# Shaping a minibinder for a tetratricopeptide repeat protein

How do you grip a patch of helix where greasy side chains sit among charged ones? Burying leucine or methionine can pay well, but covering a nearby lysine or glutamate strips away water that the charge would rather keep. That is the problem posed by this site on a tetratricopeptide repeat-containing protein from Bacteroidota.

Target sequence: MEIKDQKIAAKLEDLIEESEGYYEEEDYEGFVKVSLKAWDILPTPKEVYDESYHLAEGLAEGYLLTGNHKESIKWAEIMGNCDMERADDGAREFILGKMLFESGDLENAKEKFALAMIKSEGRAFVSAPKKYSDLLKNK

Starting minibinder: SDEDRAKFYIELLFSALEYYFDNFDDFSEDILETMIEALEKYFEKEGYDPSKYEKYIEVFRDFRKNHPDFRFENKDEFFEELFKAR

Folding the sequences together gives this model.
């Protein structure tokens, strides 16, 4: 869905650009802080926008990089509920599986990775660390 | 329909196995069962009517039992068995 308020859309674009600057500097705390500001200005309901999907993905990744597994899993779950018009291509499951894996919840990570493998027809794992697809081999 | 959705995901499962066998050198029987278990749990979570998808899960498991060295070249036989179950 498109943001109708052009002033909000412009401010959101500026915040996203600022957050990318922090990410490039490997200042992941700064990245998360600015990404949260961007999330906060989204019009209600916050989950319906294309920007919502990407912001939630970024927050999940940013919290992982800062070592906050609880928040990384939370934002991966939020991402899964964003922009439901988007193709069901396994990206949602892959990100959640990754956050669960890195938190040590391997049983739930394996379930999500299996669905990601099926939905993406394998493509989600092409550039991913081998340890993620290797988990599917463990019983 | 729940049945059409289930069939679609089972076809994706076979495509995913094809990709896996083509791009990863090691293979284990466990990945096949892991993937079908995950798909079965997904159907349950989504609330699909079990009577619409259980037969496809059974066909896949029975096919594995009869083809313990399951490979991509068996997919045409698998889909033939799936259509017979319809």
């Amino acid at each position: 869905m498109e943001i109708k308020d052009q002033k909000i859309a412009a401010k959101l674009e500026d915040l996203i650009e600022e957050s990318e600057g922090y990410y490039e500097e490997e200042d992941y705390e700064g990245f998360v802080k600015v990404s949260l500001k961007a999330w906060d200005i989204l019009p209600t309901p916050k989950e319906v926008y294309d920007e919502s999907y990407h912001l939630a993905e970024g927050l999940a990744e940013g919290y992982l990089l800062t070592g906050n597994h609880k928040e990384s899993i939370k934002w991966a779950e939020i991402m899964g509920n964003c922009d439901m018009e988007r193709a069901d291509d396994g990206a949602r499951e892959f990100i959640l599986g990754k956050m669960l894996f890195e938190s040590g919840d391997l049983e739930n990570a394996k379930e999500k990775f299996a669905l990601a493998m099926i939905k993406s027809e394998g493509r989600a794992f092409v550039s991913a660390p081998k340890k993620y697809s290797d988990l599917l081999k463990n019983k | 329909s729940d049945e059409d959705r289930a069939k679609f995901y089972i076809e994706l499962l076979f495509s995913a196995l094809e990709y896996y066998f083509d791009n990863f050198d090691d293979f284990s029987e466990d990945i096949l069962e892991t993937m079908i278990e995950a798909l079965e749990k997904y159907f349950e979570k989504e609330g699909y009517d079990p009577s619409k998808y259980e037969k496809y899960i059974e066909v896949f498991r029975d096919f594995r039992k009869n083809h313990p060295d399951f490979r991509f070249e068996n997919k045409d036989e698998f889909f033939e068995e799936l259509f017979k179950a319809r």

All structures and binding effects here are model predictions, not experimental findings. In each round, a script applies a set of mutations to the best design so far, called the baseline. Residues numbered up to 86 in what follows are the binder's, and higher numbers are the target's.

## Helices 1 and 2 against the target's helical face

Round 1 combines Leu13Lys, Ala38Gln and Lys45Gln. The binder's Leu13 rests on the target's Ile118, Ala38 lies against Leu115, and Lys45 sits near the like-charged Lys112. How do these mutations affect binding?

Prediction: Very negatively, most likely. The model finds no convincing complex. Any relief from charge repulsion is probably outweighed by putting long polar side chains on hydrophobic ones.

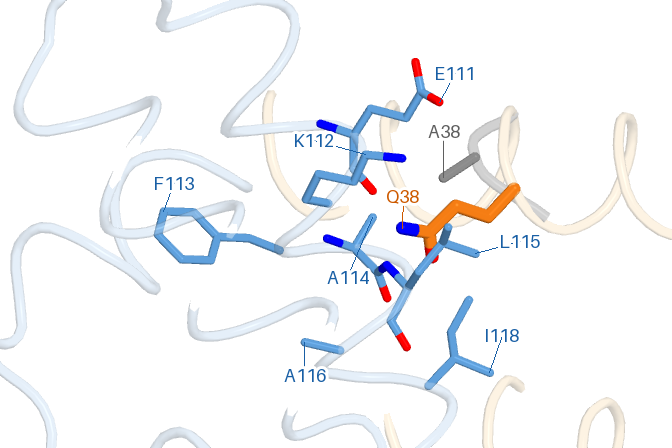
Ala38Gln laid onto the baseline's pose near Leu115, with the old side chain gray, the new one orange and target residues blue. In every panel, a dashed line is a polar contact in that particular model; the discussion ignores those that don't recur across predictions.

Round 2 tries Tyr19Asp, Phe24Tyr and Met35Lys. Tyr19 covers Gly122 and Val126, loop residue Phe24 grazes Ser133, and Met35 meets Met117 and Ile118. Is the set harmful or helpful?

Prediction: Very harmful, apparently. No reliable pose emerges, plausibly because two nonpolar contacts now have to accommodate charges.

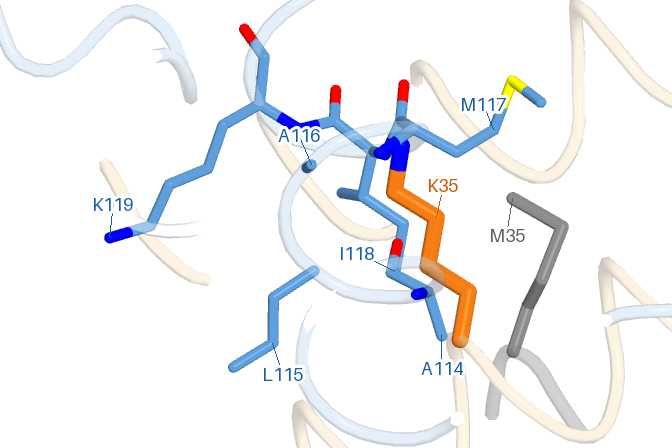
Met35Lys laid onto the baseline's pose near Met117 and Ile118.

Round 3 brings Tyr19His, Tyr20Asp and Glu33Tyr. Tyr19 lies over Gly122 and Val126, Tyr20 brushes Met117 and Lys137, and Glu33 has no regular partner. Does binding rise?

Prediction: No, it falls sharply. The binder's placement becomes uncertain. Two smaller, more polar residues on helix 1 may leave too little surface to cover the target.

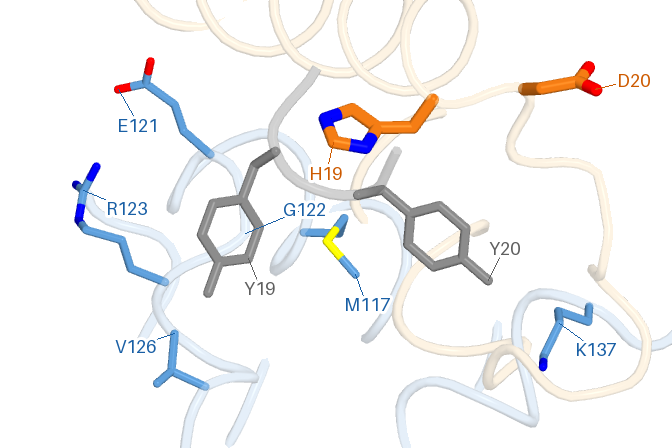
Tyr19His and Tyr20Asp laid onto the baseline's pose near Met117, Gly122 and Val126.

Round 4 introduces Thr34Ile, Met35Leu and Glu54Lys. On helix 2, Thr34 touches Lys110 and Met35 touches Met117 and Ile118, while Glu54 on helix 3 has no steady contact. Which way does binding move?

Prediction: Upward, and all three mutations enter the baseline. Ile34 keeps Lys110 and adds Leu136 and Lys139, Leu35 adds Ala114, and Lys54 stays unengaged. Fuller hydrophobic packing is the likely reason, since even lysine offers a nonpolar stem to lean on.

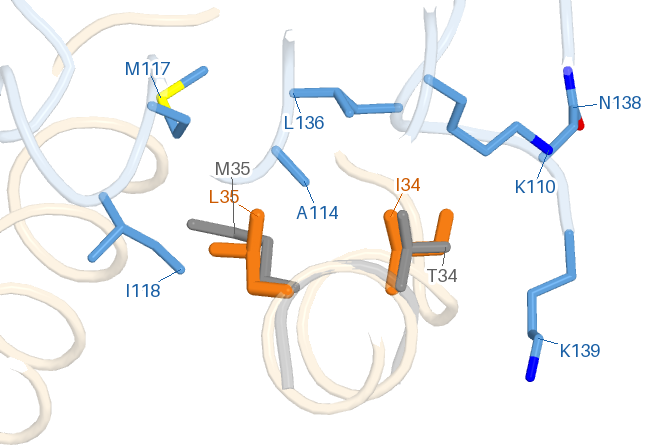
Thr34Ile and Met35Leu among Lys110, Ala114, Met117, Ile118 and Leu136.

Round 5 tests Leu12Phe, Ile34Asp and Lys41Tyr. Leu12 contacts Ile118 and Glu121, Ile34 spans Lys110, Leu136 and Lys139, and Lys41 forms a salt bridge with Glu111. What is the impact?

Prediction: Strongly negative, most likely. The model cannot settle on a complex. Aspartate might seem suited to the nearby lysines, but it puts a charge beside Leu136, and the Glu111 partner disappears too.

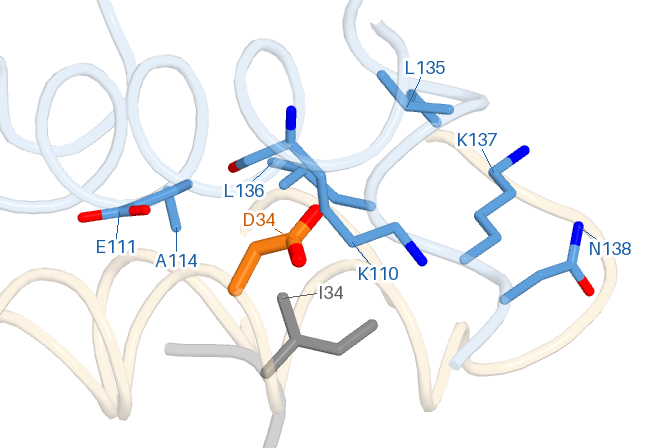
Ile34Asp laid onto the baseline's pose near Lys110 and Leu136.

## The rim and the middle of the site

Round 6 makes Asp30Ile, Leu39Ala and Lys41Gly. Asp30 hydrogen-bonds to the backbone of Lys139, Leu39 leans on Ile118, and Lys41 pairs with Glu111. Do the mutations hurt or help?

Prediction: They appear to hurt badly. There is no trustworthy pose to inspect. The new side chains cannot supply the old polar links, alanine offers less bulk, and glycine may loosen helix 2.

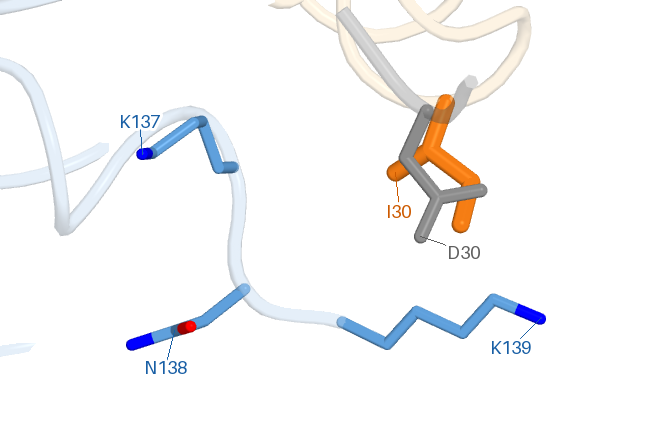
Asp30Ile beside Asn138 and Lys139.

Round 7 joins Ala16Ser, Asp26Asn and Glu33Leu. Ala16 nestles against Met117 and Glu121, Asp26 in the loop forms a salt bridge with Lys137, and Glu33 skims Lys139. Does binding improve?

Prediction: No, it falls. Ser16 and Leu33 keep the old contacts, but Asn26 only grazes Lys137. Losing that charge pair may be the cost, even though the binder's Arg5 gains one with Asp88.

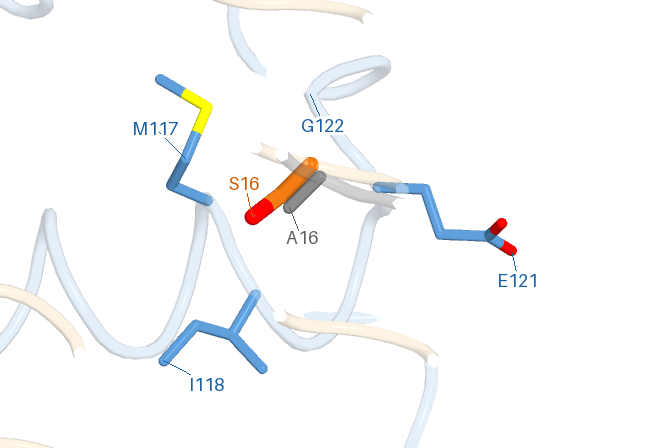
Ala16Ser beside Met117 and Glu121.

Round 8 applies Leu12Ile, Ala16His and Ile34Val. Leu12 meets Ile118 and Glu121, Ala16 meets Met117 and Glu121, and Ile34 reaches Lys110, Leu136 and Lys139. In which direction does binding go?

Prediction: Downward. His16 hydrogen-bonds to Glu121 but leaves Met117, and Ser15 loses its hold on Glu121. Ile12 hardly reaches its partners, and Val34 retains only Lys110. New contacts appear elsewhere, yet apparently do not make up for the looser fit.

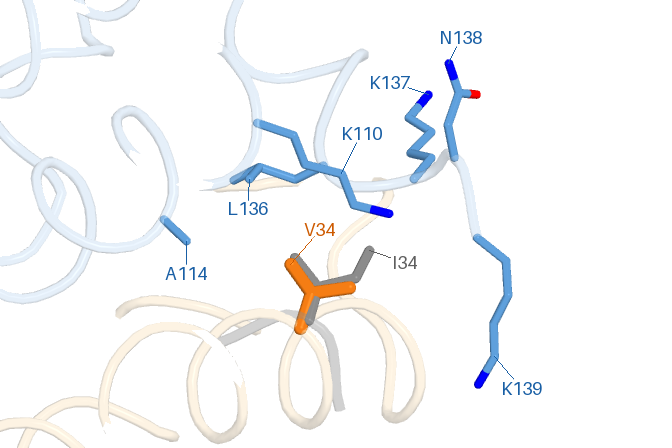
Ile34Val near Lys110, Leu136 and Lys139.

Round 9 changes helix 1 with Tyr9Asn, Leu12Phe and Ser15Leu. Tyr9 hydrogen-bonds to Asp88 and rests on Lys119, Leu12 touches Ile118 and Glu121, and Ser15 hydrogen-bonds to Glu121. What is the effect?

Prediction: Heavily negative, most likely. Phe12 adds Lys119 and Asp30 gains a salt bridge with Lys139, but both hydrogen bonds vanish. Asn9 seems too short to reach Asp88, and Leu15 covers the Glu121 carboxylate without offering it a donor.

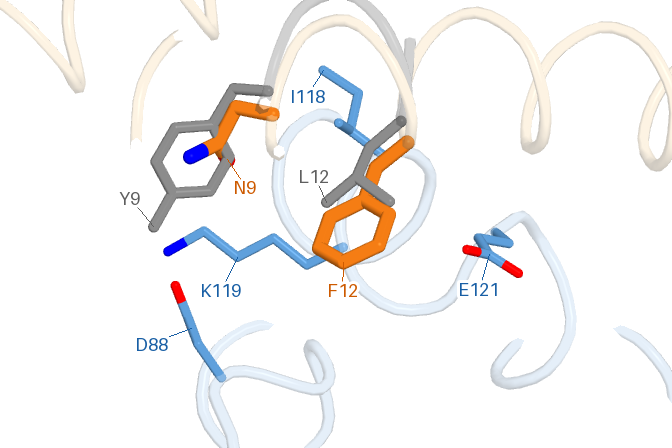
Leu12Phe and Tyr9Asn near Asp88, Ile118, Lys119 and Glu121.

Round 10 alters helix 2 with Glu37Asp, Ala38Leu and Tyr42Val. Glu37 forms a salt bridge with Lys139, Ala38 faces Leu115, and Tyr42 lies across Leu115 and Lys119. Harmful or helpful?

Prediction: Decidedly harmful, it seems. No dependable pose results. Leucine may crowd a spot sized for alanine, while valine lacks tyrosine's reach and is less comfortable in a helix.

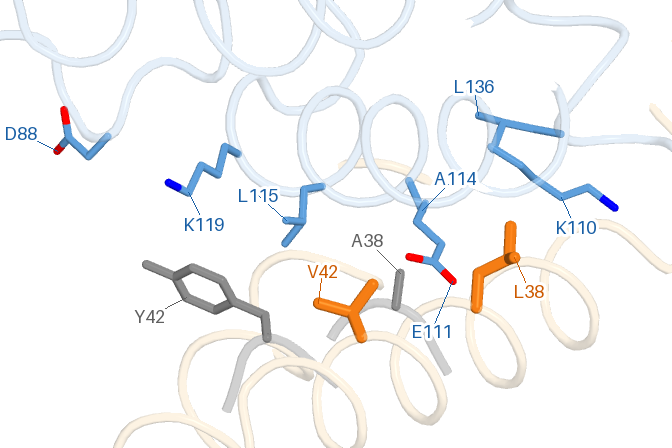
Ala38Leu and Tyr42Val near Leu115 and Lys119.

Round 11 offers Tyr19Phe, Tyr20Lys and Glu37Gln. Tyr19 contacts Glu121, Gly122 and Val126, Tyr20 rests on Met117, and Glu37 pairs with Lys139. Does binding strengthen?

Prediction: No, it drops steeply. Phe19 loses Glu121, Lys20 still touches Met117, and Gln37 lets go of the target. The Ser15 hydrogen bond and Asp26 salt bridge also disappear, so the damage may lie in a thinner polar network.

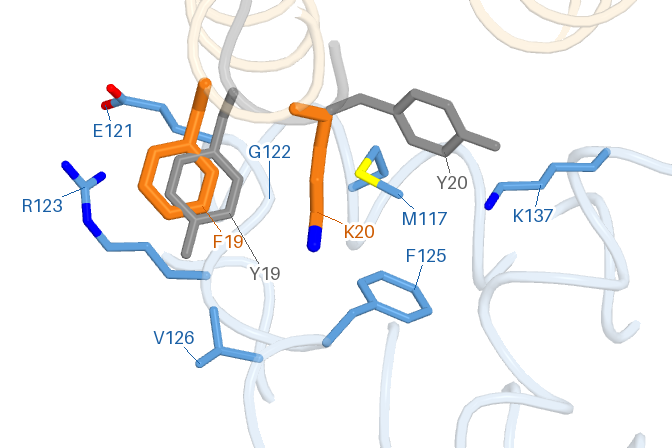
Tyr19Phe and Tyr20Lys near Met117, Glu121, Val126 and Lys137.

Round 12 groups Leu13Ile, Ala38Asp and Tyr42Ile. Leu13 sits on Ile118, Ala38 on Leu115, and Tyr42 on Leu115 and Lys119. Which way does binding shift?

Prediction: Far downward. The model offers no credible arrangement. Glutamine, leucine and now aspartate at position 38 have all accompanied large losses, which suggests limited room there, though none was tested alone.

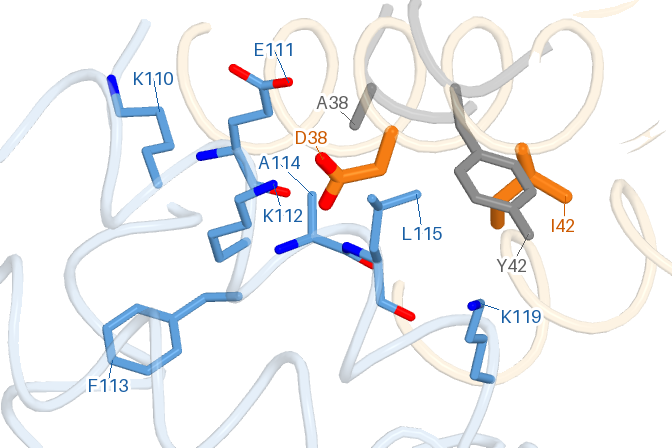
Ala38Asp and Tyr42Ile laid onto the baseline's pose near Leu115 and Lys119.

Round 13 uses Lys7Arg, Tyr20Phe and Leu35Met. Lys7 has no steady partner, Tyr20 touches Met117, and Leu35 contacts Ala114, Met117 and Ile118. How is binding affected?

Prediction: Negligibly, most likely, so the baseline stands. Arg7 stays unengaged, Phe20 adds Leu136 and Lys137, and Met35 gives up Ala114. Either both positions tolerate similar side chains, or a gain and a loss cancel.

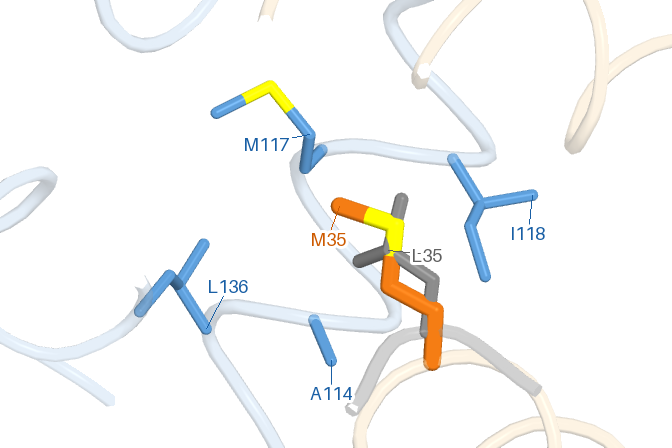
Leu35Met near Ala114, Met117 and Ile118.

## The target's C-terminal end and its neighbours

Round 14 presents Ser28Tyr, Asp30Glu and Glu37Tyr. Ser28 and Asp30 hydrogen-bond to the backbones of Lys137 and Lys139, respectively, and Glu37 pairs with Lys139. Is this harmful or helpful?

Prediction: Harmful, apparently. Neither tyrosine finds a lasting contact, and Glu30 merely brushes Lys139. Backbone hydrogen bonds demand precise geometry, which the shorter side chains probably supply better.

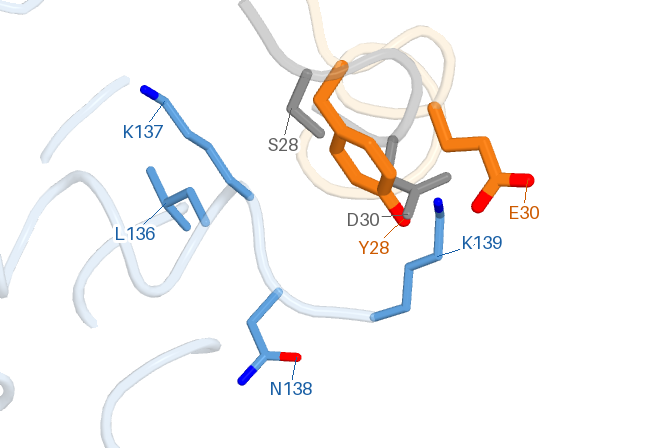
Asp30Glu and Ser28Tyr near Lys137, Asn138 and Lys139.

Round 15 carries Tyr20Glu, Asp26Ala and Leu39Phe. Tyr20 lies on Met117, Asp26 pairs with Lys137, and Leu39 touches Ile118. Does binding increase?

Prediction: No, it plunges. The complex is too uncertain to read. A charge beside Met117, a missing salt bridge and extra bulk against Ile118 could each contribute.

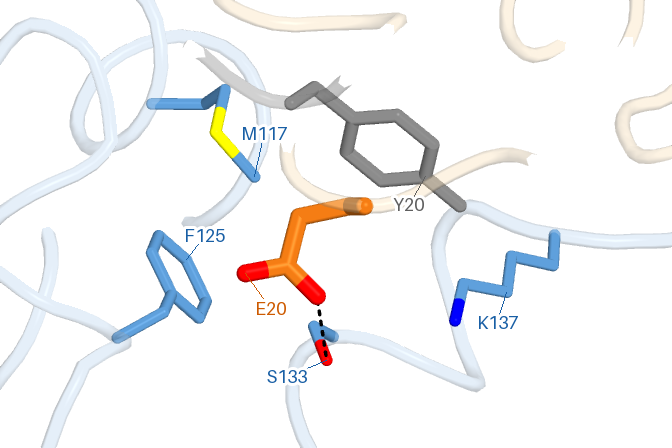
Tyr20Glu near Met117 and Lys137.

Round 16 tries Ala16Val, Asp30Asn and Lys41His. Ala16 meets Met117 and Glu121, Asp30 bonds to the Lys139 backbone, and Lys41 pairs with Glu111. Where does binding head?

Prediction: Sharply downward. Val16 keeps its neighbours, but Asn30 disengages and His41 trades the salt bridge for a hydrogen bond. Arg5 picks up Asp88, while Ser15 loses its hydrogen bond and Tyr19 leaves Gly122 and Val126, hinting that valine nudges helix 1 out of place.

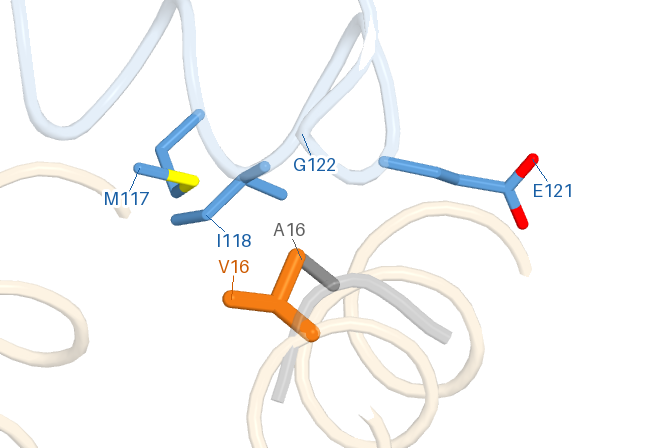
Ala16Val near Met117, Glu121 and Gly122.

Round 17 combines Leu13Glu, Ile31Leu and Lys41Asn. Leu13 contacts Ile118, Ile31 contacts Leu136, and Lys41 pairs with Glu111. What does this do to binding?

Prediction: The effect looks strongly negative. Glu13 remains against Ile118, while Leu31 and Asn41 only graze their partners. Pressing a carboxylate onto a hydrophobic side chain is probably expensive, as is losing the salt bridge.

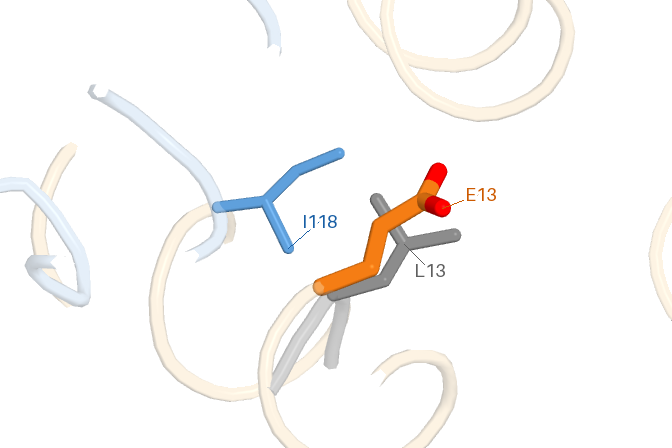
Leu13Glu beside Ile118.

Round 18 brings Lys7Arg, Ile31Thr and Asn74Ala. Ile31 rests on Leu136, while Lys7 and loop residue Asn74 have no steady target contacts. Do these mutations hurt or help?

Prediction: They apparently help, and all three join the baseline. Thr31 still touches Leu136 and now hydrogen-bonds to its backbone, and Asp30 gains contact with Asn138. Threonine, with both a methyl and a hydroxyl, is the likeliest contributor because Arg7 and Ala74 stay off the interface, but it is not tested alone.

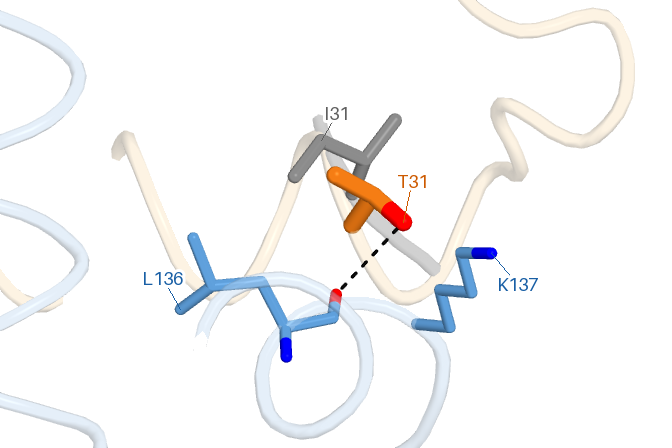
Ile31Thr beside Leu136 and Lys137.

Round 19 tests Asp2Ser, Phe24Tyr and Glu58Asp. Phe24 skims Ser133, and neither Asp2 nor Glu58 has a regular partner. Does binding rise?

Prediction: No, it stays about level, and the baseline is kept. Tyr24 hydrogen-bonds to Ser133 and Asp134 and leans on Lys137. Thr31 gains a bond to the Lys137 backbone, and Ala16 loses Glu121. The added contacts yield no clear benefit, perhaps because bonds at an exposed edge only replace ones to water.

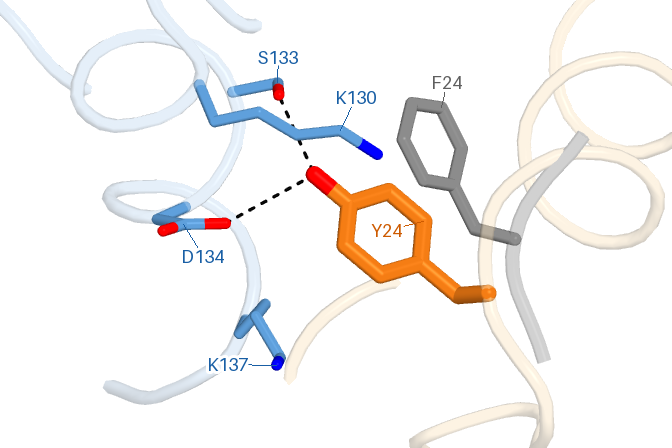
Phe24Tyr near Ser133, Asp134 and Lys137.

## What this target asks of a binder

The best design comes from round 18 and carries Lys7Arg, Ile31Thr, Thr34Ile, Met35Leu, Glu54Lys and Asn74Ala. Its interface is modelled with confidence, and it is predicted to bind far better than the starting design.

Final sequence: SDEDRARFYIELLFSALEYYFDNFDDFSEDTLEILIEALEKYFEKEGYDPSKYKKYIEVFRDFRKNHPDFRFEAKDEFFEELFKAR

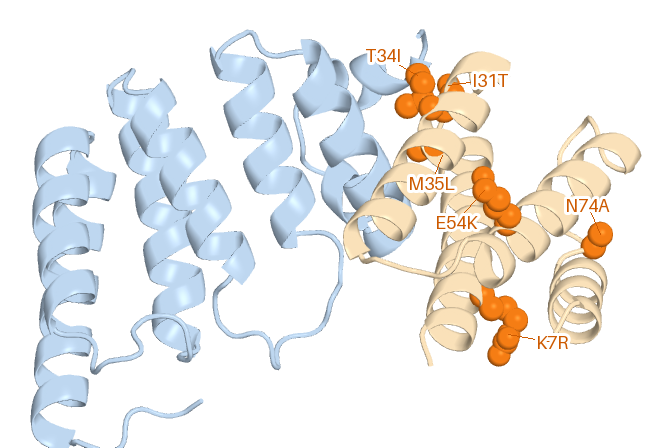
The final complex, with the target pale blue, the binder pale orange and side chains that differ from the start as orange spheres.

Since mutations always came in groups, preferences at single positions are inferences. The predictions favor a close-fitting hydrophobic centre: leucines at binder positions 12, 13 and 39 around the target's Ile118, leucine or methionine at 35, and isoleucine at 34 reaching Leu136. Alanine suits 16 and 38. Tyrosines at 9, 19 and 42 provide broad coverage, and position 20 appears to accept either tyrosine or phenylalanine against Met117.

Around that centre, the predictions favor accurately placed polar groups. Tyr9 bonds to the target's Asp88 and Ser15 to Glu121, Asp26 pairs with Lys137 and Lys41 with Glu111, and the short Ser28, Asp30 and Thr31 engage the target's C-terminal end. Glu37 also looks worth keeping, although its salt bridge is absent from the final model.

The predictions argue against charges on the hydrophobic patch, larger residues at the two alanines, and replacements that remove the rim's salt bridges or fall short of its hydrogen-bond partners.